Designing an antibody against an Absconditabacteria exonuclease domain

The surface this antibody covers is a patch of helices and connecting loops, with aromatic, aliphatic and charged side chains close together. It belongs to an exonuclease domain-containing protein from Candidatus Absconditabacteria, and our sequence may be just one domain of it. The binder is an Fv, the paired variable domains of a heavy chain and a light chain.

Target sequence: MIVVDIEATGLDPQTCSILSIGAISLNKPEKTFYGECKIWDGANYTQEALDINGFSIEEITDNSKQSEIKLMKKFLSWLEQFDEKIIAGQHPHALDVPIMKEACKRGGINYPLTQKTVDLHACFYYYLISNGEDIPIKEDGNSDISLDSIATYFNLGEEPQPHNALTGAKYEAECFSRIFYGKNLLPEFS

Starting antibody: VH: QVQLVQSGAEVKKPGSSVKVSCKASGGNFNFQKFSWVRQAPGQGLEWMGGIDPFKGKTNYAQKFQGRVTITADESTSTAYMELSSLRSEDTAVYYCARHIMTYIRRRRTWLPTLKIWGQGTTVTVSS VL: QSALTQPASVSASPGQSITISCTGTSSDVGSLKYLSWYQQHPGKAPKLLIFDVSKRPSGVSHRFSGSKSGNTASLTISGLQAEDEADYYCASNAENVIAVFGTGTKVTVL

This is the structural model for those sequences.
Amino acid sequence: MIVVDIEATGLDPQTCSILSIGAISLNKPEKTFYGECKIWDGANYTQEALDINGFSIEEITDNSKQSEIKLMKKFLSWLEQFDEKIIAGQHPHALDVPIMKEACKRGGINYPLTQKTVDLHACFYYYLISNGEDIPIKEDGNSDISLDSIATYFNLGEEPQPHNALTGAKYEAECFSRIFYGKNLLPEFS
Amino acid sequence: QVQLVQSGAEVKKPGSSVKVSCKASGGNFNFQKFSWVRQAPGQGLEWMGGIDPFKGKTNYAQKFQGRVTITADESTSTAYMELSSLRSEDTAVYYCARHIMTYIRRRRTWLPTLKIWGQGTTVTVSS
Amino acid sequence: QSALTQPASVSASPGQSITISCTGTSSDVGSLKYLSWYQQHPGKAPKLLIFDVSKRPSGVSHRFSGSKSGNTASLTISGLQAEDEADYYCASNAENVIAVFGTGTKVTVL
């Protein structure tokens, strides 16, 4: 299982650009990936998105950085070392996978994986039920489960600001290990 | 779903020890936290101590410090409470309880409450 | 002596409302932010009734309500029914102590 976190310029896969990809293998956590890229020509971005991930306009338009498609090709090449390439993370079927698929489409290559993913939100929802814990629900009836609430449940500390894609992937991988195996995964979370 | 089943009633002599077990079923034992609470006949509830099995951390009420030992065995999903140097005043029903976590978004914290209780174990100390 | 003091007993007729007080010492004032209430019928384990001062767990009747003012928390039972006859305990978290229980209140339905 490969835990992936993407920093992007927005949430619309067709108009946003990937800024960075972080990944970690749950089974072999010493195997990590991190890469950054510049935005593609005509990509949308918002200052709100840049404030979250800590990139400046100068950084995302820096012509010395690799292209989005070159970053995607490096990530897909890194995945080839694994027999199991199931993507996991926070809502990866709704966010990370669509973004990567559109990036591949822009670059003229096929995205080789499917939308069959492992969702941290769904796993933690089940974890709470199986342990008899209360489900966090907002007043409007929507889920109040977030990476922050999951990490707080396991006493992992607050994710450092600004968000880094590899740090995010590691945070999520630690949560998965606690949910699935009841074990600490990474030394920084012991 | 999550249930706590305690060991049976015990009759003990003064000066001896008792070890009460609390087997948890359902959920992931390693991240569950447990408390021990006793109630003497006709008296109120008294918290004795608790354990976090994942961190191996125990906390004891000052009154019981030095006489109580709380442990957990992940392999059997069982928490234990041992009370030594028993006196007649230790005659009570002993409960284990599991901490149920409720997320409070405004505080960004999970509050523990004692929502799941074992059936209780009667310990009688008499000569 | 317990850091949380409750009246020993309260009684009222069916349909009336009662209030049970839980008073902390000055060292317990901050801990009352997490104050809970437990109901215990004879021979049974305690049941969580109220948590975080005023919140009801799922399945607890709206007849039970909690409040706090200063170092005193209150449990109110409205529309008193025969099955409400039980012992009631407040409890607070303190540093390194998960539950400091109050002295307990016996509710009698006349």

Residues are numbered sequentially along each chain, without an antibody numbering scheme. Every structure here is computed, and every effect comes from comparing modelled interfaces, with nothing measured. Each trial alters the parent sequence, meaning the best design so far, and is judged against it.

What does heavy-chain R105S do? Heavy-chain Arg105, in the CDR-H3 loop, rests against target Asp144 and forms a salt bridge with it, but also lies near the like charge of target Lys138.

Prediction: The effect is negative, and the variant has no reliable placement on the target. In this parent sequence, losing the salt bridge may cost more than relieving the repulsion gains.

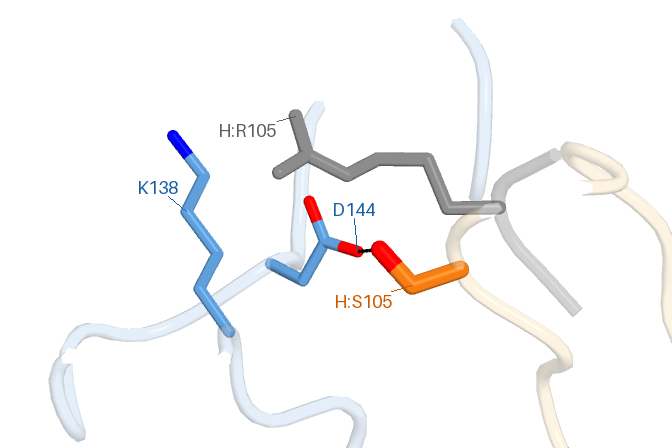
Heavy-chain R105S near target Lys138 and Asp144, with the old side chain in gray, the new one in orange and target residues in blue. Only one of the repeated predictions is pictured each time, with dashes for its possible hydrogen bonds; the text follows the consensus of the predictions, so the two can differ.

How about heavy-chain R105I, which swaps that same partner of target Asp144 for a branched hydrocarbon?

Prediction: A large negative effect follows, and the binding geometry is uncertain. Isoleucine offers neither a charge nor a side-chain hydrogen bond, so it is probably a poor neighbour for an aspartate.

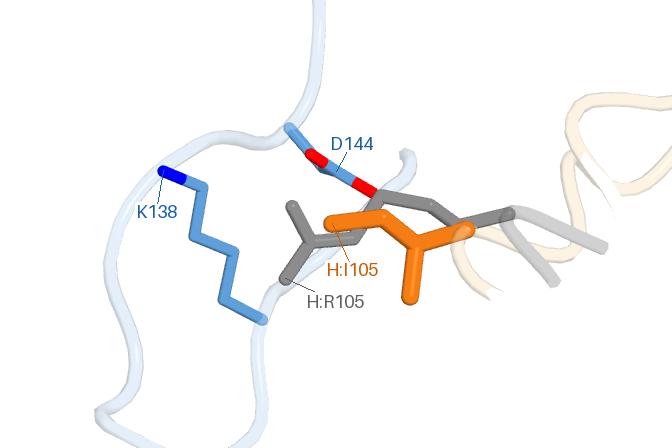
Heavy-chain R105I with target Lys138 and Asp144.

What happens with heavy-chain G27E? Heavy-chain Gly27, in CDR-H1, makes a backbone-to-backbone hydrogen bond with target Ser130.

Prediction: The change has a negative effect and yields no dependable model of the complex. Glycine permits close approaches and unusual backbone angles, which glutamate may be unable to match.

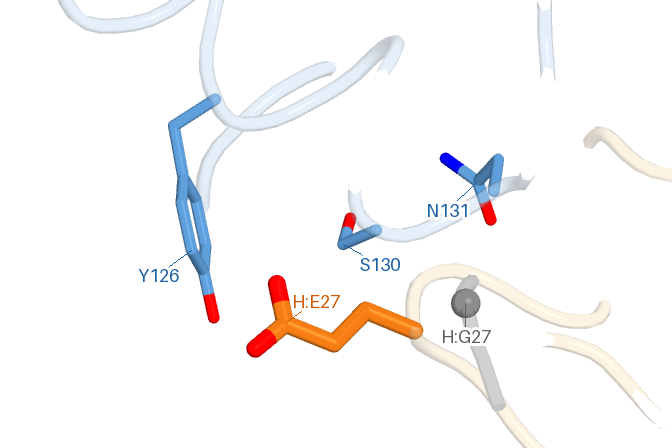
Heavy-chain G27E with target Tyr126, Ser130 and Asn131.

Where does heavy-chain R98S lead? At the base of CDR-H3, heavy-chain Arg98 hydrogen-bonds to the backbone of target Asn131 and forms a salt bridge with target Glu133.

Prediction: The effect is strongly negative, with the antibody's position left unresolved. Serine is uncharged and much shorter, so it probably cannot replace either link to this target loop.

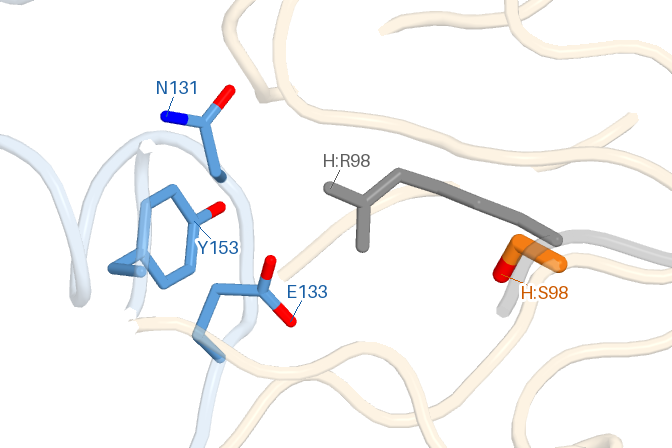
Heavy-chain R98S laid onto the parent's pose, with target Asn131, Glu133 and Tyr153.

What comes of heavy-chain Y103A? The ring of heavy-chain Tyr103, in CDR-H3, lies against target Pro136 and Ser149.

Prediction: This is a large negative step, and no trustworthy arrangement emerges. Aromatic rings fit well against proline, and a methyl group would likely leave that surface uncovered.

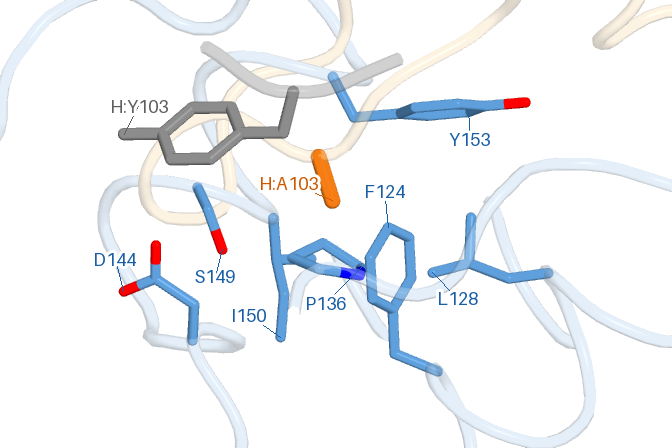
Heavy-chain Y103A laid onto the parent's pose, with nearby target residues including Pro136, Asp144 and Ser149.

Next door, what does heavy-chain T102V do? Heavy-chain Thr102 touches target Asp134 and hydrogen-bonds to it.

Prediction: The effect comes out negative, and the modelled complex is unreliable. Valine keeps threonine's shape without its hydroxyl, so it may give up the hydrogen bond while adding no useful contact.

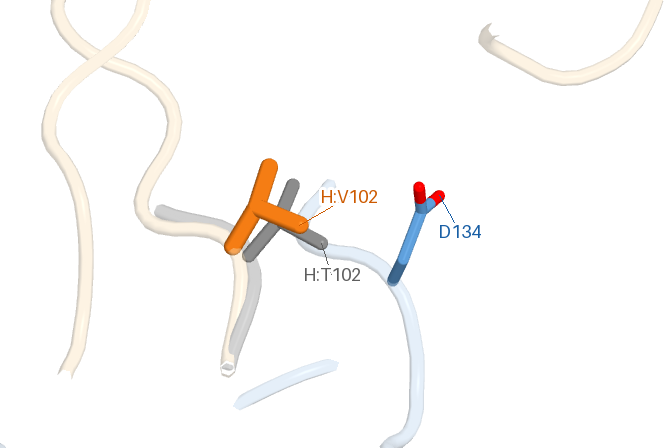
Heavy-chain T102V beside target Asp134.

How does heavy-chain I100L fare? Heavy-chain Ile100, also in CDR-H3, only grazes target Gly132, Glu133 and Asp134.

Prediction: Leucine has a negative effect, leaving the antibody without a well-defined placement. Such faint original contacts do not explain why.

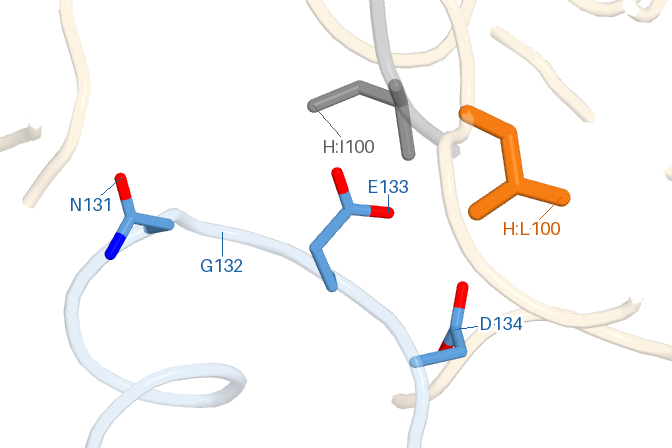
Heavy-chain I100L with target Asn131, Gly132, Glu133 and Asp134.

What about heavy-chain W110I? Heavy-chain Trp110, in CDR-H3, nestles among target Phe124, Leu128, Pro136, Thr152 and Tyr153, and hydrogen-bonds to the backbone of target Ser149.

Prediction: The effect is negative and large, with no credible docking geometry. Isoleucine is hydrophobic too, but it probably cannot span this pocket, and its side chain has no hydrogen-bond donor.

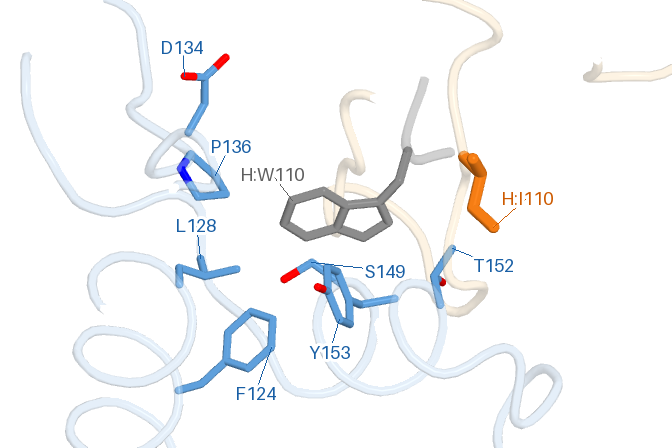
Heavy-chain W110I laid onto the parent's pose, with target residues including Phe124, Leu128, Ser149 and Tyr153.

What does heavy-chain I100S do? It puts a small polar residue where isoleucine skims the target loop from Gly132 to Asp134.

Prediction: The effect is positive, and I100S joins the parent sequence. Heavy-chain Ser100 only brushes target Glu133, and heavy-chain Thr102 loses its hydrogen bond to target Asp134. The contacts do not account for the gain, though serine may sit more comfortably beside an acidic loop than isoleucine or leucine.

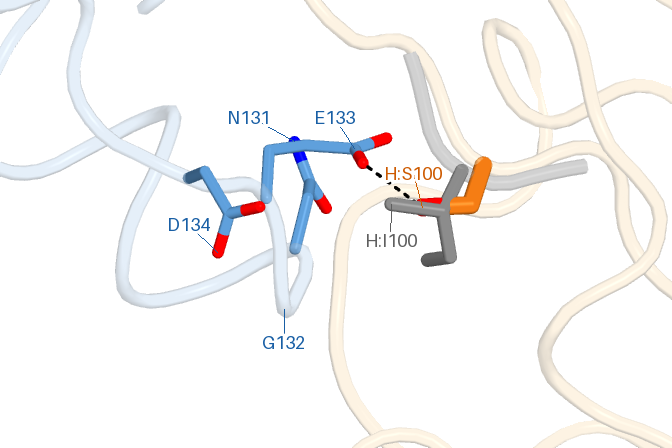
Heavy-chain I100S with target Asn131, Gly132, Glu133 and Asp134.

On this parent sequence, how does heavy-chain Y103P fare? It replaces the tyrosine seen against target Pro136 and Ser149 with a compact, rigid ring.

Prediction: A strongly negative effect results, and the complex cannot be modelled with confidence. Like alanine, proline lacks the aromatic face that seems to matter here, and it may also distort CDR-H3.

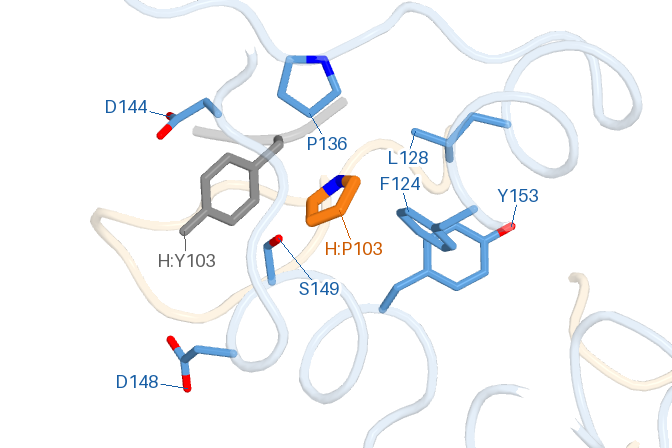
Heavy-chain Y103P with nearby target residues including Pro136, Asp144 and Ser149.

What follows from heavy-chain W110F? The tryptophan contacts target Phe124, Leu128, Pro136, Ser149, Thr152 and Tyr153, with its hydrogen bond to the Ser149 backbone.

Prediction: The effect is heavily negative, and the antibody's placement is in doubt. Being aromatic is apparently insufficient, as phenylalanine is smaller and lacks tryptophan's ring NH donor.

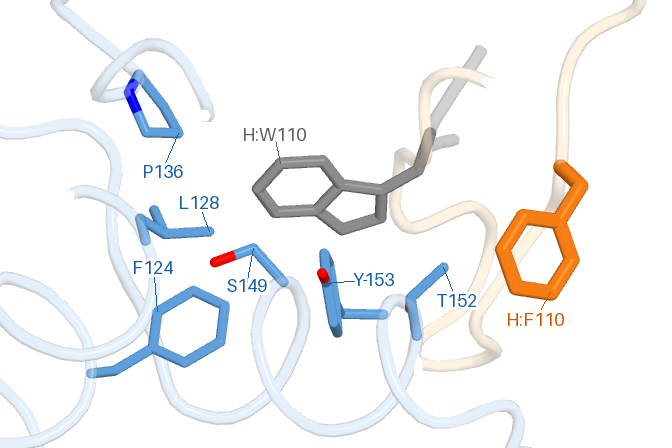
Heavy-chain W110F laid onto the parent's pose, with target Phe124, Leu128, Pro136, Ser149, Thr152 and Tyr153.

What do heavy-chain T102F and R105S do together? Heavy-chain Thr102 now has only slight contact with target Asp134, while heavy-chain Arg105 still pairs with target Asp144 near target Lys138.

Prediction: The pair has a positive effect, and both changes are carried forward. Heavy-chain Phe102 lies against target Asp134, heavy-chain Ser105 hydrogen-bonds to target Asp144, and heavy-chain Tyr103 gains contact with that same Asp144. Serine may keep a polar link while avoiding repulsion from target Lys138. Yet R105S alone was negative in the starting antibody, so its value seems to depend on its neighbours, and neither change can claim the gain by itself.

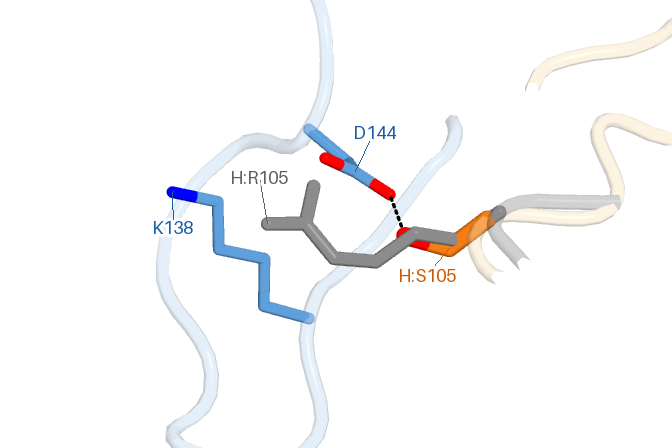
Heavy-chain R105S, one of the paired changes, with target Lys138 and Asp144.

What about combining heavy-chain F102L with light-chain P57F? Heavy-chain Phe102 rests on target Asp134, which light-chain Pro57, in CDR-L2, just reaches.

Prediction: Together their effect is negative. Heavy-chain Leu102 still rests on target Asp134 and light-chain Phe57 still only grazes it, but light-chain Ser58 loses its backbone and side-chain hydrogen bonds to that aspartate. This loss may explain the result, though it cannot be assigned to either change.

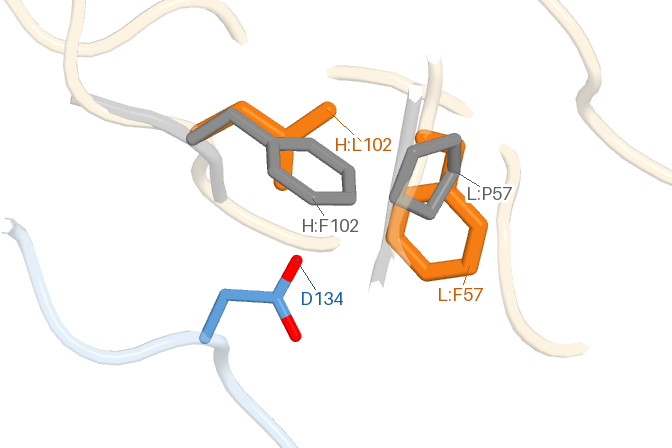
Heavy-chain F102L and light-chain P57F around target Asp134.

How does heavy-chain H99R turn out? Heavy-chain His99, in CDR-H3, makes only glancing contact with target Glu133.

Prediction: The effect is negative by a wide margin. Heavy-chain Arg99 remains at the fringe of target Glu133 without forming a salt bridge, and light-chain Ser58 loses its side-chain hydrogen bond to target Asp134. The histidine may help shape the antibody's own loops.

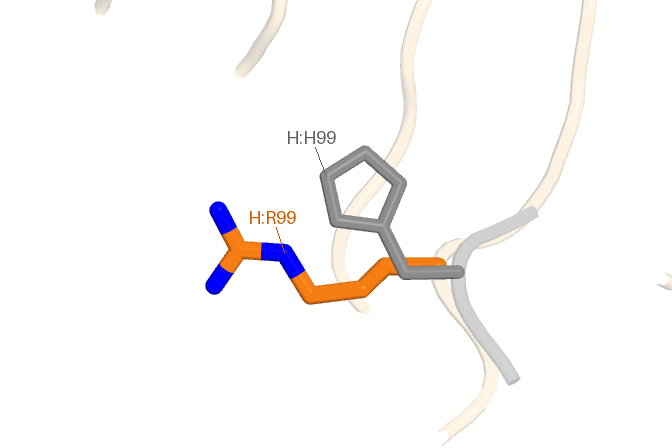
Heavy-chain H99R, with no target residue close enough to be drawn.

And heavy-chain H99P, replacing the same histidine at the edge of target Glu133?

Prediction: Here too the effect is strongly negative. Proline hardly meets target Glu133, and although heavy-chain Met101 gains contact with that glutamate, the light-chain Ser58 side-chain bond to target Asp134 disappears again. Similar results from such different replacements suggest a structural role for the histidine.

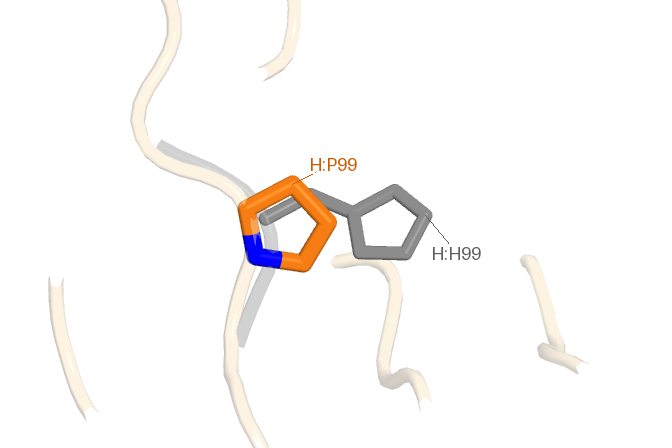
Heavy-chain H99P, with no target residue near enough to appear.

What does heavy-chain W110Y do? The tryptophan fills the pocket running from target Phe124, Leu128 and Pro136 to Ser149, Thr152 and Tyr153, and bonds to the Ser149 backbone.

Prediction: Tyrosine's effect is negative. It keeps the hydrogen bond and the contacts with target Ser149, Thr152 and Tyr153, but loses those with Phe124, Leu128 and Pro136. Elsewhere, heavy-chain Arg108 gains a salt bridge to target Glu158, and light-chain Ser58 loses its side-chain bond to target Asp134. The hydroxyl may explain why the penalty is milder than for isoleucine or phenylalanine, though those were tried in different parent sequences.

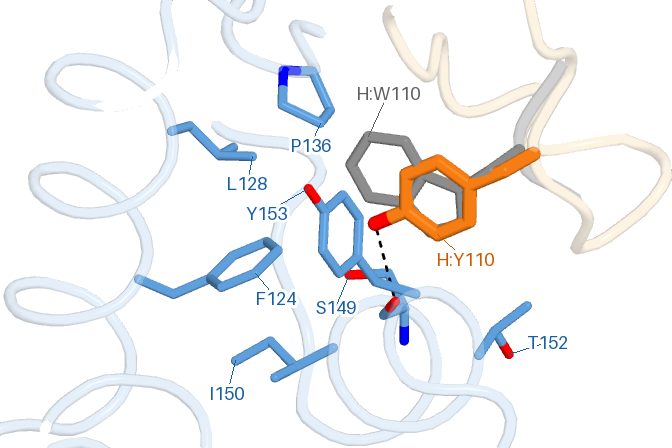
Heavy-chain W110Y with target residues including Phe124, Leu128, Pro136, Ser149 and Tyr153.

What happens with heavy-chain F31M? Heavy-chain Phe31, in CDR-H1, sits against target Phe154, Arg178 and Gly182.

Prediction: The effect is positive, and the change is kept. Methionine touches the same target residues, while heavy-chain Phe54, in CDR-H2, gains contact with target Lys183 and heavy-chain Asn28 loses contact with target Tyr127. A flexible hydrophobic side chain may let these loops settle better than a rigid ring does.

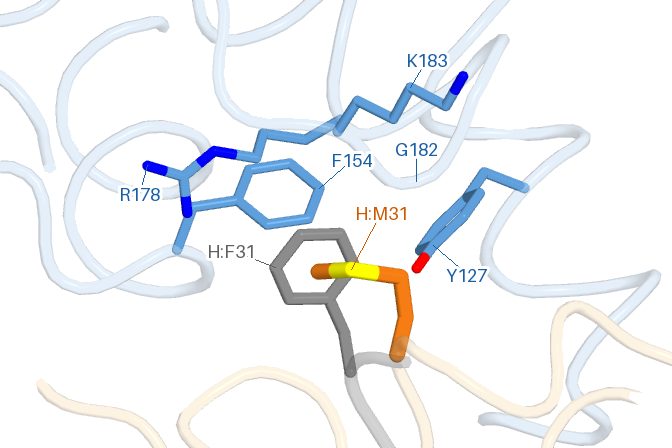
Heavy-chain F31M with target Tyr127, Phe154, Arg178, Gly182 and Lys183.

The best design overall carries heavy-chain F31M, I100S, T102F and R105S, with the light chain unchanged. Its predicted advantage over the starting antibody is large, and its interface is modelled with confidence.

Final antibody: VH: QVQLVQSGAEVKKPGSSVKVSCKASGGNFNMQKFSWVRQAPGQGLEWMGGIDPFKGKTNYAQKFQGRVTITADESTSTAYMELSSLRSEDTAVYYCARHSMFYISRRRTWLPTLKIWGQGTTVTVSS VL: QSALTQPASVSASPGQSITISCTGTSSDVGSLKYLSWYQQHPGKAPKLLIFDVSKRPSGVSHRFSGSKSGNTASLTISGLQAEDEADYYCASNAENVIAVFGTGTKVTVL

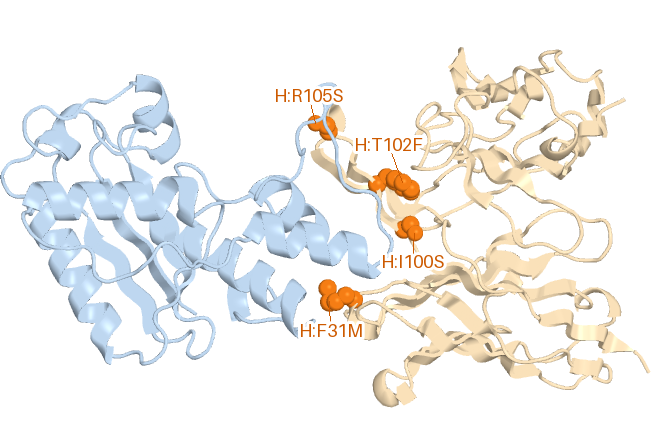
The final complex, with the target in pale blue, the antibody in pale orange and the side chains that differ from the start as orange spheres.

So what does this target want? The predictions favor large aromatic residues in CDR-H3: tryptophan at heavy-chain 110, filling the hydrophobic pocket and bonding to the target Ser149 backbone, and tyrosine at heavy-chain 103, covering target Pro136. Along the acidic target loop, they favor arginine at heavy-chain 98 for Asn131 and Glu133, and preserving the hydrogen bonds from light-chain Ser58 to Asp134. The final model also has salt bridges from heavy-chain Lys115 to target Asp134 and from heavy-chain Arg108 to target Asp148, though neither position was varied.

Around that core, the predictions favor heavy-chain Gly27 and His99 left in place, a flexible Met31, a small polar Ser100, and Phe102 together with Ser105. They argue against shrinking the aromatic anchors, removing the heavy-chain Arg98 charge, putting proline at heavy-chain 99 or 103, and presenting isoleucine to target Asp144.